# Mutating a nanobody against a thioredoxin-like fold domain-containing protein

Target, a thioredoxin-like fold domain-containing protein: MQFVITTTFVRGYMSKKAVFYHAGCPVCVDAEKNVANALDRSRYSVEIVHLGEQKGRITEAEAAGVKSVPALVLEGQPFHINFGAGLDALK

Starting nanobody, numbered sequentially along the chain: QVQLQESGGGLVQAGGSLRLSCAASGTTSRIYYSGWYRQAPGKQREWVAGIAIDGRTGYADFVKGRFTISRDNAKNTVFLQMNSLKPEDTAVYYCNRLEFGPTVLYAPWGKGTQVTVSS

This is the structural model for those sequences.
Amino acid sequence: MQFVITTTFVRGYMSKKAVFYHAGCPVCVDAEKNVANALDRSRYSVEIVHLGEQKGRITEAEAAGVKSVPALVLEGQPFHINFGAGLDALK
Amino acid sequence: QVQLQESGGGLVQAGGSLRLSCAASGTTSRIYYSGWYRQAPGKQREWVAGIAIDGRTGYADFVKGRFTISRDNAKNTVFLQMNSLKPEDTAVYYCNRLEFGPTVLYAPWGKGTQVTVSS
């Protein structure tokens, strides 16, 4: 098993990397509260990425298999909370 | 902790079909998301299909309508119906899921189920 996170985000505190991608929609706000913020921070390094604000990060989300937001990428694999808004709509 | 068991793989000729199953034990939590993933030798694991809490589904582009994800919530089981199989679908297939509870949980990856498609 391999963390697939850029080395600039992991500095020895966390065992696993998580990235939560969203675009500020109502479903995204609920998912951030109930999913991303509920992850155990002693076990996960959680990064919150707003793809509407950080459009340069859309390509990395696509490479990880993200099809829609909100989505949580754990250990390089996507978990989609909702298949509503696709990433093309954010470009 | 939740344990996941993949089954239904096997050897099949190109154009054939297989139905994969993912059984989960140990929890009655609400499931935000269930997904199928695959890994061929020497390649990274890649997402294949997913089903969200409200029943919406999504598929990787290479699926092109050939696979269908579904679930039976009463049996805590998720399925992948794989039709029109091609040799490039050969891989170990894994399931995983994201559960709602006091904390968000996902299961350790299981051993997977081997799918081998001969030409």
């Amino acid at each position: 098993m391999q963390f697939v996170i850029t080395t600039t985000f992991v500095r020895g505190y966390m065992s696993k990397k998580a990235v939560f991608y969203h675009a500020g929609c109502p479903v995204c706000v609920d998912a951030e509260k109930n999913v991303a913020n509920a992850l155990d921070r002693s076990r996960y390094s959680v990064e919150i990425v707003h793809l509407g604000e950080q459009k340069g990060r859309i390509t990395e989300a696509e490479a990880a298999g993200v099809k829609s937001v909100p989505a949580l990428v754990l250990e390089g694999q996507p978990f989609h909370i909702n298949f509503g808004a696709g990433l093309d709509a954010l470009k | 902790q939740v344990q996941l068991q993949e089954s239904g793989g096997g050897l099949v000729q190109a154009g054939g079909s297989l139905r994969l199953s993912c059984a989960a034990s140990g929890t009655t939590s609400r499931i935000y998301y269930s997904g199928w993933y695959r890994q061929a030798p020497g390649k990274q694991r890649e997402w294949v299909a997913g089903i969200a809490i409200d029943g919406r589904t999504g598929y990787a582009d290479f699926v092109k309508g050939r696979f269908t994800i579904s679930r039976d919530n009463a049996k805590n089981t998720v399925f992948l119906q794989m039709n029109s199989l091609k040799p490039e679908d050969t891989a170990v297939y894994y399931c995983n899921r994201l559960e709602f509870g006091p904390t968000v949980l996902y299961a350790p990856w299981g051993k997977g189920t081997q799918v081998t498609v001969s030409s």

All structures here are models, and the effects on binding are computed estimates, untested by experiment.

## L98E

L98E, in CDR3, is predicted to weaken binding severely. The nanobody's Leu98 packs against Leu72 and Phe79 on the target's strands, and with glutamate the complex cannot be modelled reliably. Burying a carboxylate against these hydrophobic side chains probably costs too much desolvation.

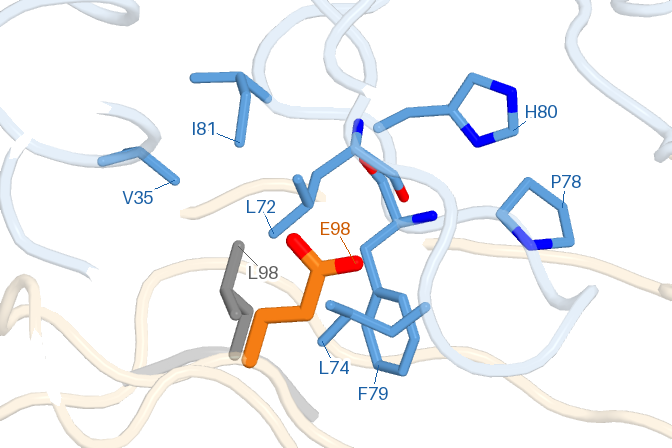
L98E overlaid on the earlier pose near target Leu72 and Phe79, with the old side chain gray, the new one orange and target residues blue. Each close-up shows one of several predicted models, with close polar atoms joined by dashes; the discussion ignores those that don't recur across predictions.

## R56S

With R56S, in CDR2, predicted affinity rises. Arg56 lies against Phe83 in a target loop; serine keeps that packing and adds a hydrogen bond to the Phe83 backbone. A short polar side chain seems well placed to reach the main chain, with little flexibility to lose. This variant becomes the working design.

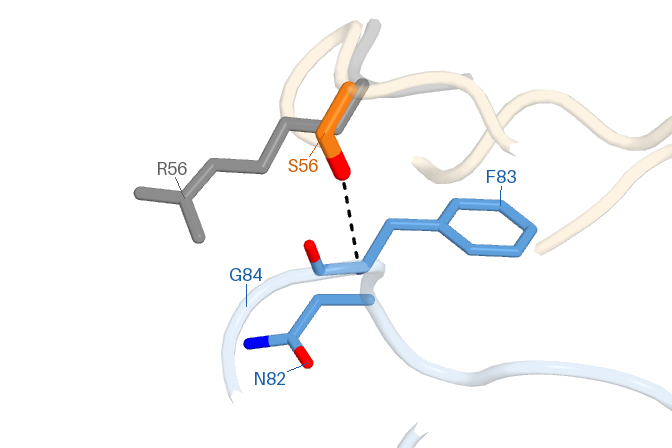
R56S beside target Asn82, Phe83 and Gly84.

## Y106W

The CDR3 mutation Y106W is expected to give a weaker binder. Tyr106 packs on the target's Tyr44, Leu74 and Phe79 and hydrogen-bonds to Glu75. Tryptophan bonds to Tyr44 instead and rests against Tyr44, Leu74 and Glu75, giving up Phe79. The larger ring apparently fits less well, so tyrosine stays.

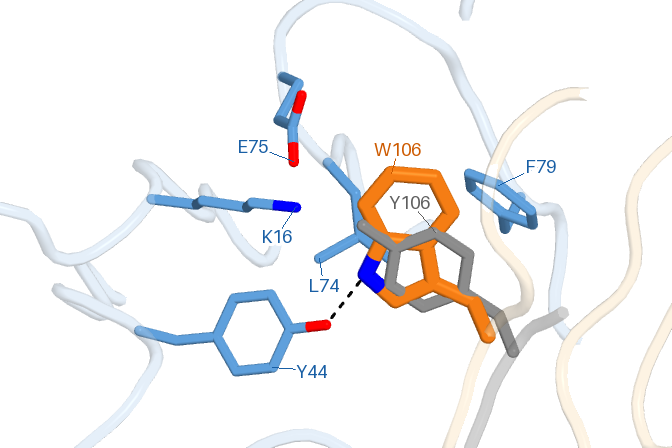
Y106W among target Tyr44, Leu74, Glu75 and Phe79.

## N96V and Y106L

Combining N96V and Y106L in CDR3 makes the modelled interface deteriorate sharply. Val96 packs on the target's Phe79 as asparagine does. Leu106 also reaches Phe79, but loses tyrosine's contacts with Tyr44, Leu74 and Glu75. Those losses are the likelier cause, though a cost from valine cannot be excluded.

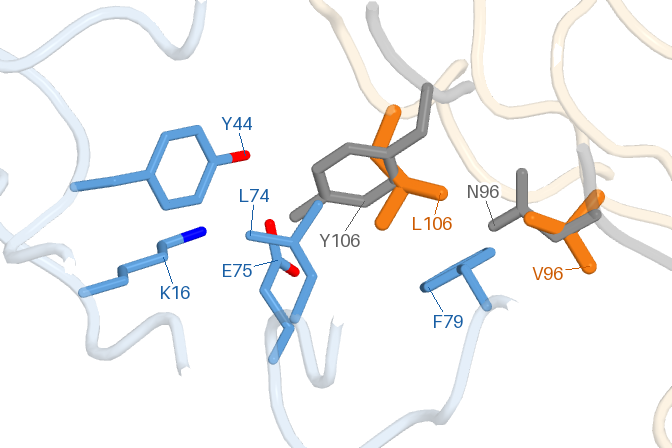
N96V and Y106L with target Tyr44, Leu74, Glu75 and Phe79.

## Y33N and T103K

A variant with Y33N in CDR1 and T103K in CDR3 is predicted to bind more weakly. Tyr33 sits against the target's Phe79, His80 and Phe83, and asparagine trades this packing for a hydrogen bond to the His80 backbone. Residue 103 only grazes target Ala38 in either form. The nanobody's Tyr106 also loses its hold on Tyr44 and Glu75, so the damage may extend beyond the mutated sites.

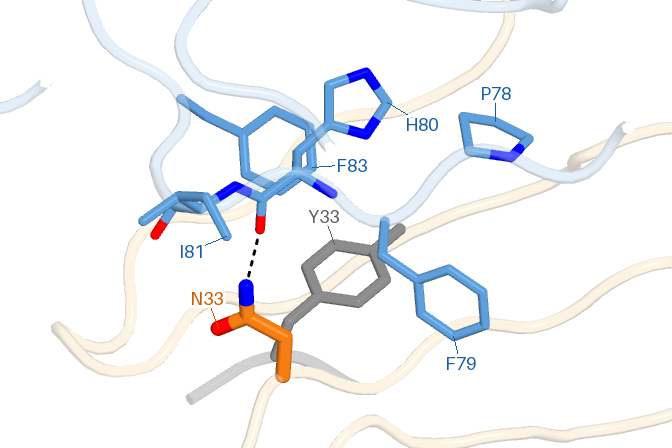
Y33N near target Phe79, His80 and Phe83.

## D54N and V104Y

Predicted affinity falls with D54N in CDR2 and V104Y in CDR3. Residue 54 hardly meets target Asn82 either way. Val104 nestles against the target's Val35, Ala38 and Leu39, with a main-chain hydrogen bond to Ala38, whereas tyrosine lies against Asp40.

CDR3 seems to shift to accommodate the ring. Its Leu105 takes over the Val35 contact and Ala38 bond, and its Phe100 meets Ala38, but Tyr106 lets go of the target's Tyr44, Leu74 and Glu75.

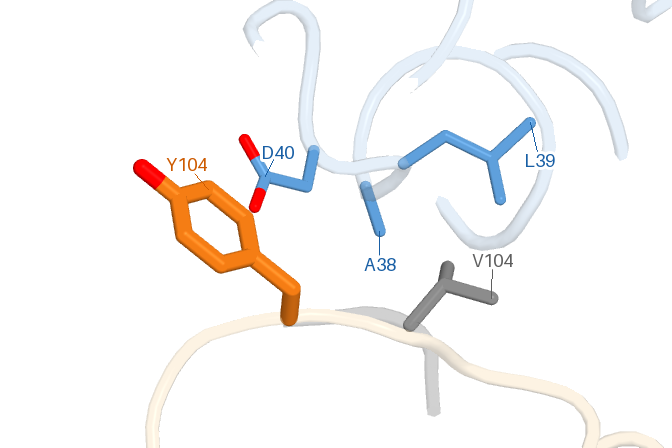
V104Y by target Ala38, Leu39 and Asp40, with the old binder overlaid on the new pose.

## S56R and P102D

S56R together with the CDR3 mutation P102D is expected to make a much weaker binder. Ser56, with its bond to the target's Phe83 backbone, is removed, while Pro102 has no consistent target contact. No dependable pose emerges. Since the starting design docks with Arg56, suspicion falls on P102D, perhaps because proline helps shape the loop.

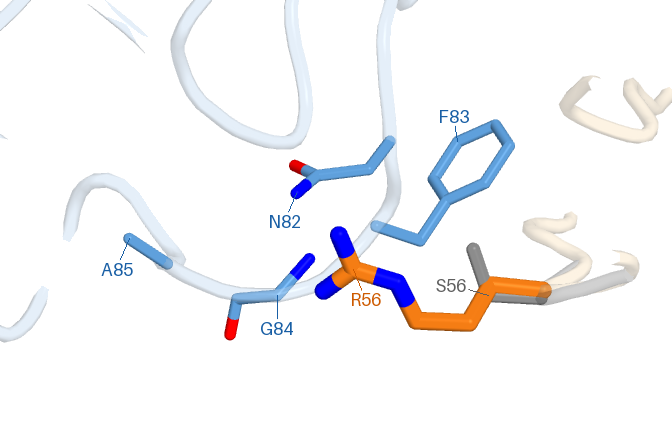
S56R overlaid on the earlier pose beside target Asn82 and Phe83.

## G50D and G58R

The CDR2 pair G50D and G58R is predicted to weaken binding greatly. Both glycines just brush the target's Phe83, and the variant has no trustworthy placement. Charged side chains may crowd that ring or disturb CDR2 itself.

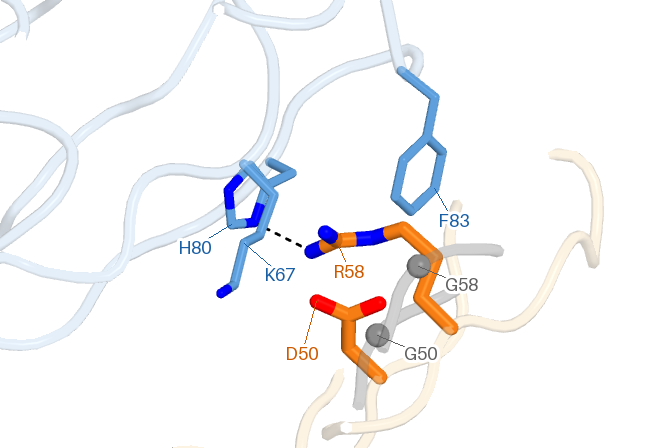
G50D and G58R near target Lys67, His80 and Phe83.

## Y33D

Y33D leaves predicted affinity essentially unchanged. Aspartate loses tyrosine's contact with target Phe83, but still packs on Phe79 and His80 and hydrogen-bonds to the His80 backbone. The neighbouring Tyr32 gains contact with target Ile81. These exchanges appear to balance, so a ring is not essential at 33, although the working design keeps it.

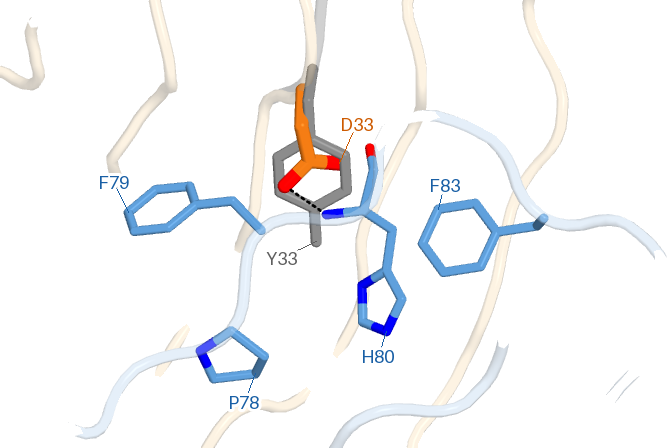
Y33D with target Phe79, His80 and Phe83.

## Y33W and P102D

When Y33W is paired with P102D, predicted affinity falls steeply. The model no longer settles on a pose. Tryptophan may be too large for tyrosine's place against target Phe79, His80 and Phe83, but P102D, already under suspicion, could account for the result alone.

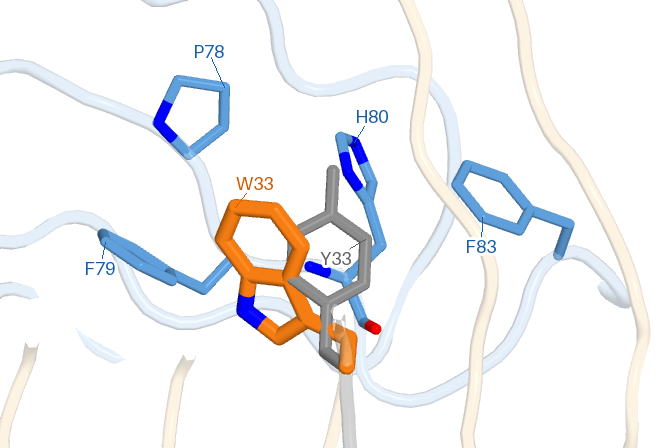
Y33W overlaid on the earlier pose near target Phe79, His80 and Phe83.

## N96L and F100N

The CDR3 variant carrying N96L and F100N is predicted to bind far more weakly. In the working design, Asn96 packs on target Phe79 and Phe100 only skims Asn34 on the helix. The variant cannot be docked convincingly. Position 96 is more closely engaged and so the stronger suspect, but the two effects are not separated.

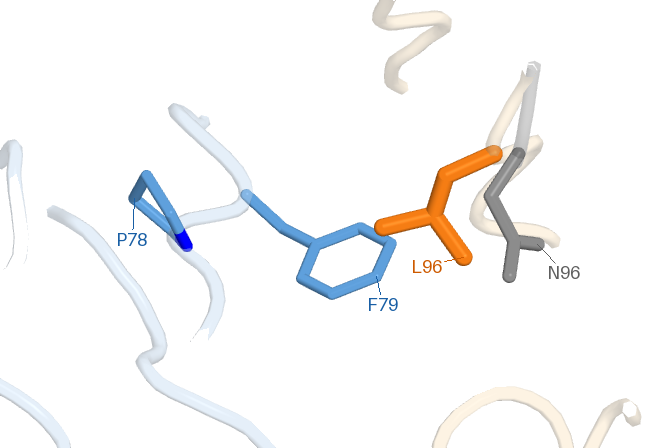
N96L overlaid on the earlier pose by target Pro78 and Phe79.

## F100Y

F100Y is expected to bind about as well as the working design. Phenylalanine's glancing contact with target Asn34 gives way to no steady contact at all. The added hydroxyl seems to find no partner, and the mutation is not kept.

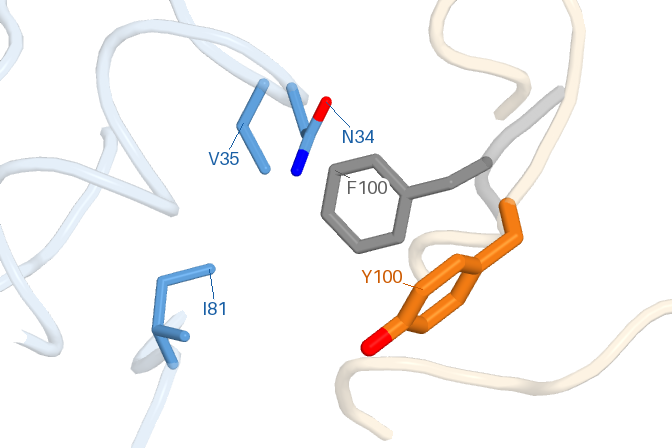
F100Y near target Asn34, Val35 and Ile81.

## G50L and Y106N

With G50L and Y106N, the modelled interface deteriorates badly. No credible pose remains. Leucine adds bulk where glycine just meets target Phe83, and asparagine may be too short to replace tyrosine across Tyr44, Leu74, Glu75 and Phe79. Either could be responsible.

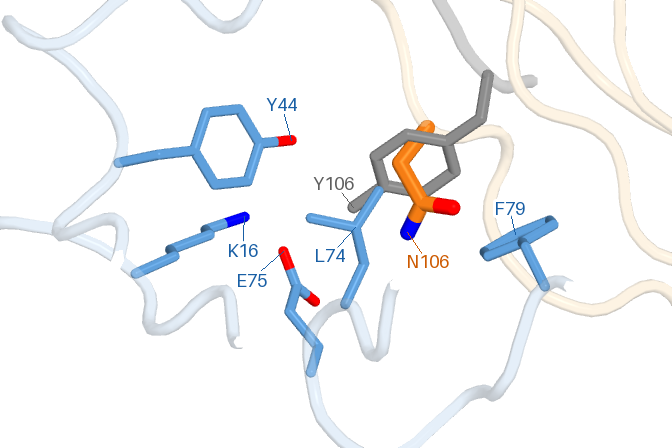
Y106N among target Tyr44, Leu74, Glu75 and Phe79.

## F100L and Y106E

F100L with Y106E is predicted to strengthen binding. Leu100 makes no lasting target contact, where phenylalanine only grazes Asn34. Glu106 gives up tyrosine's bond to Glu75, but forms a salt bridge with the target's Lys16, hydrogen-bonds to Tyr44 and still packs on Leu74 and Phe79.

Glutamate plausibly suits this site because its methylenes cover the hydrophobic residues while its carboxylate reaches polar partners. Its share of the gain is not isolated, and both mutations enter the working design.

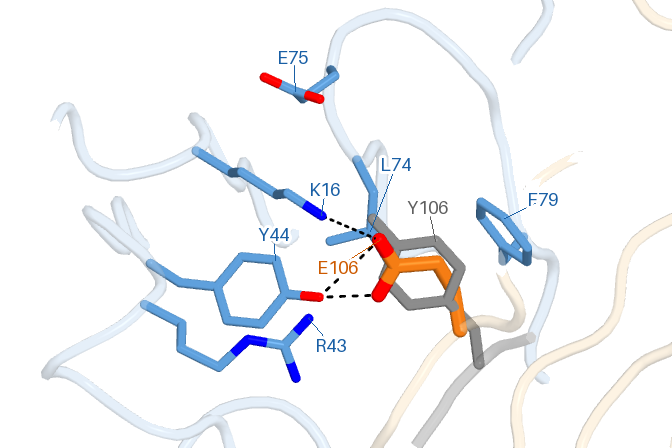
Y106E with target Lys16, Tyr44, Leu74 and Phe79.

## S56E and L98V

Adding S56E and L98V is expected to yield a far weaker binder. The complex has no reliable model. Glutamate lacks the hydroxyl that serine offers the target's Phe83 backbone, and valine may fall short of Leu72 and Phe79, which leucine reaches. Neither mutation can be singled out.

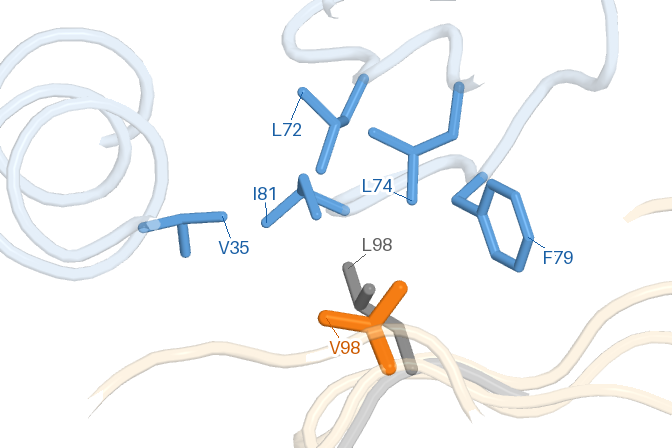
L98V near target Leu72, Leu74 and Phe79.

## G58M and N96F

Predicted affinity falls sharply with G58M and N96F. Met58 packs on the target's Lys67, Ser68, His80 and Phe83, where glycine only brushes Phe83. Phe96 keeps asparagine's contact with Phe79, and the nanobody's Asp54 gains a hydrogen bond to Asn82.

Elsewhere, the nanobody's Tyr32, Tyr33 and Arg45 lose their packing on Val35, Phe83 and Gln77, respectively. The added bulk may be levering the surfaces apart, so new local contacts need not mean a better fit.

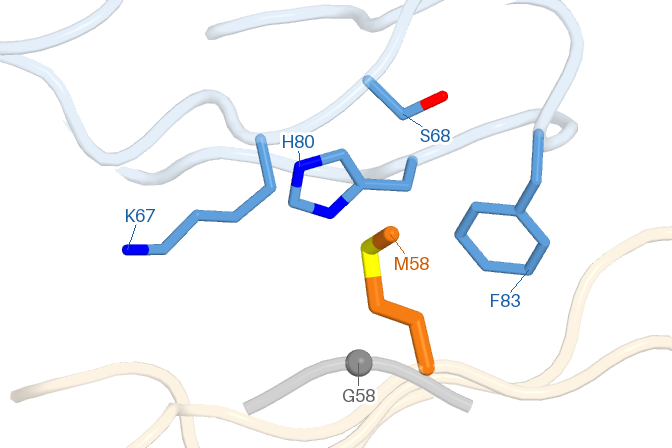
G58M against target Lys67, Ser68, His80 and Phe83.

## Y32L and T103G

The variant with Y32L in CDR1 and T103G in CDR3 is predicted to bind more tightly. Tyr32 packs on target Val35, while leucine only lightly touches Val35, His80 and Ile81. Thr103 skims Ala38 and Asp40, and glycine skims just Ala38. These contacts do not explain the gain; easier loop conformations are one possibility. Both mutations join the working design.

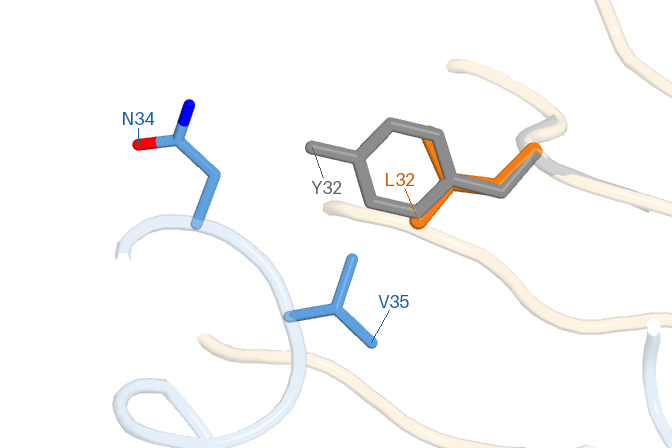
Y32L beside target Asn34 and Val35.

## G58M and L98I

G58M combined with L98I is predicted to weaken binding drastically. The pose becomes indeterminate. Methionine again adds bulk near target Phe83, and β-branched isoleucine may not reproduce leucine's fit on Leu72 and Phe79. Their contributions remain unresolved, and neither is kept.

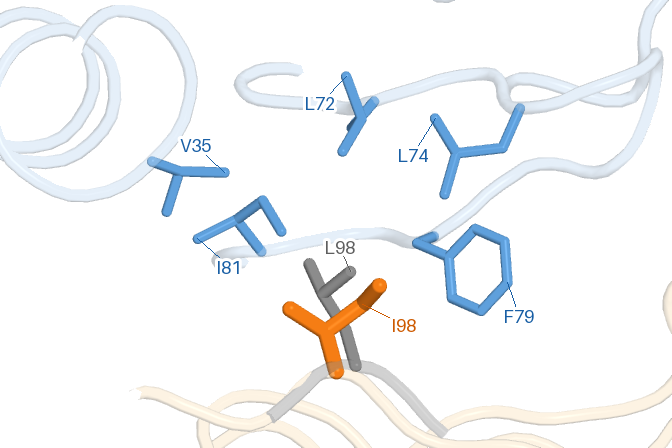
L98I near target Leu72, Leu74 and Phe79.

## Y32L, R56S, F100L, T103G and Y106E together

The best design carries these five mutations. It has a confidently modelled interface and is expected to be a much stronger binder than the starting nanobody.

Final sequence: QVQLQESGGGLVQAGGSLRLSCAASGTTSRILYSGWYRQAPGKQREWVAGIAIDGSTGYADFVKGRFTISRDNAKNTVFLQMNSLKPEDTAVYYCNRLELGPGVLEAPWGKGTQVTVSS

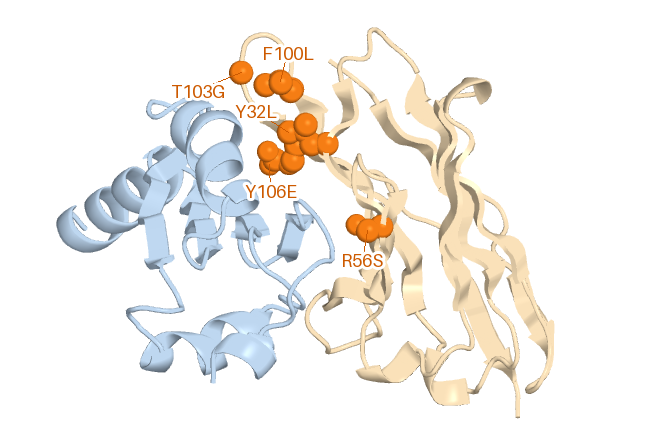
The final complex, with the target pale blue, the nanobody pale orange and side chains that differ from the start as orange spheres.

## What this target wants

The predictions favor a binder built around the target's Gln77 to Phe83 stretch. The nanobody's Asn96 and Leu98 pack on Phe79, with leucine also reaching Leu72, and Tyr33 covers Phe79, His80 and Phe83, though aspartate does about as well there. The framework, never varied here, contributes too: Tyr37, Arg45 and Trp109 meet Gln77, Trp47 packs on Lys67, Pro78, His80 and Phe83, and Asp61 pairs with Lys67.

Around this core, the models prefer a small hydrogen-bonding residue at 56 for the Phe83 backbone and a compact hydrophobe at 104 for Val35, Ala38 and Leu39. At 106 they favor glutamate, which combines packing with polar bonds to Lys16 and Tyr44. Leu32, Leu100 and Gly103 belong to the favored combination, without clear individual roles.

The predictions argue against glutamate at 98 and tryptophan at 106. They also discourage enlarging Gly50, Gly58 or Val104 and replacing Asn96 or Pro102, though that evidence comes from paired mutations.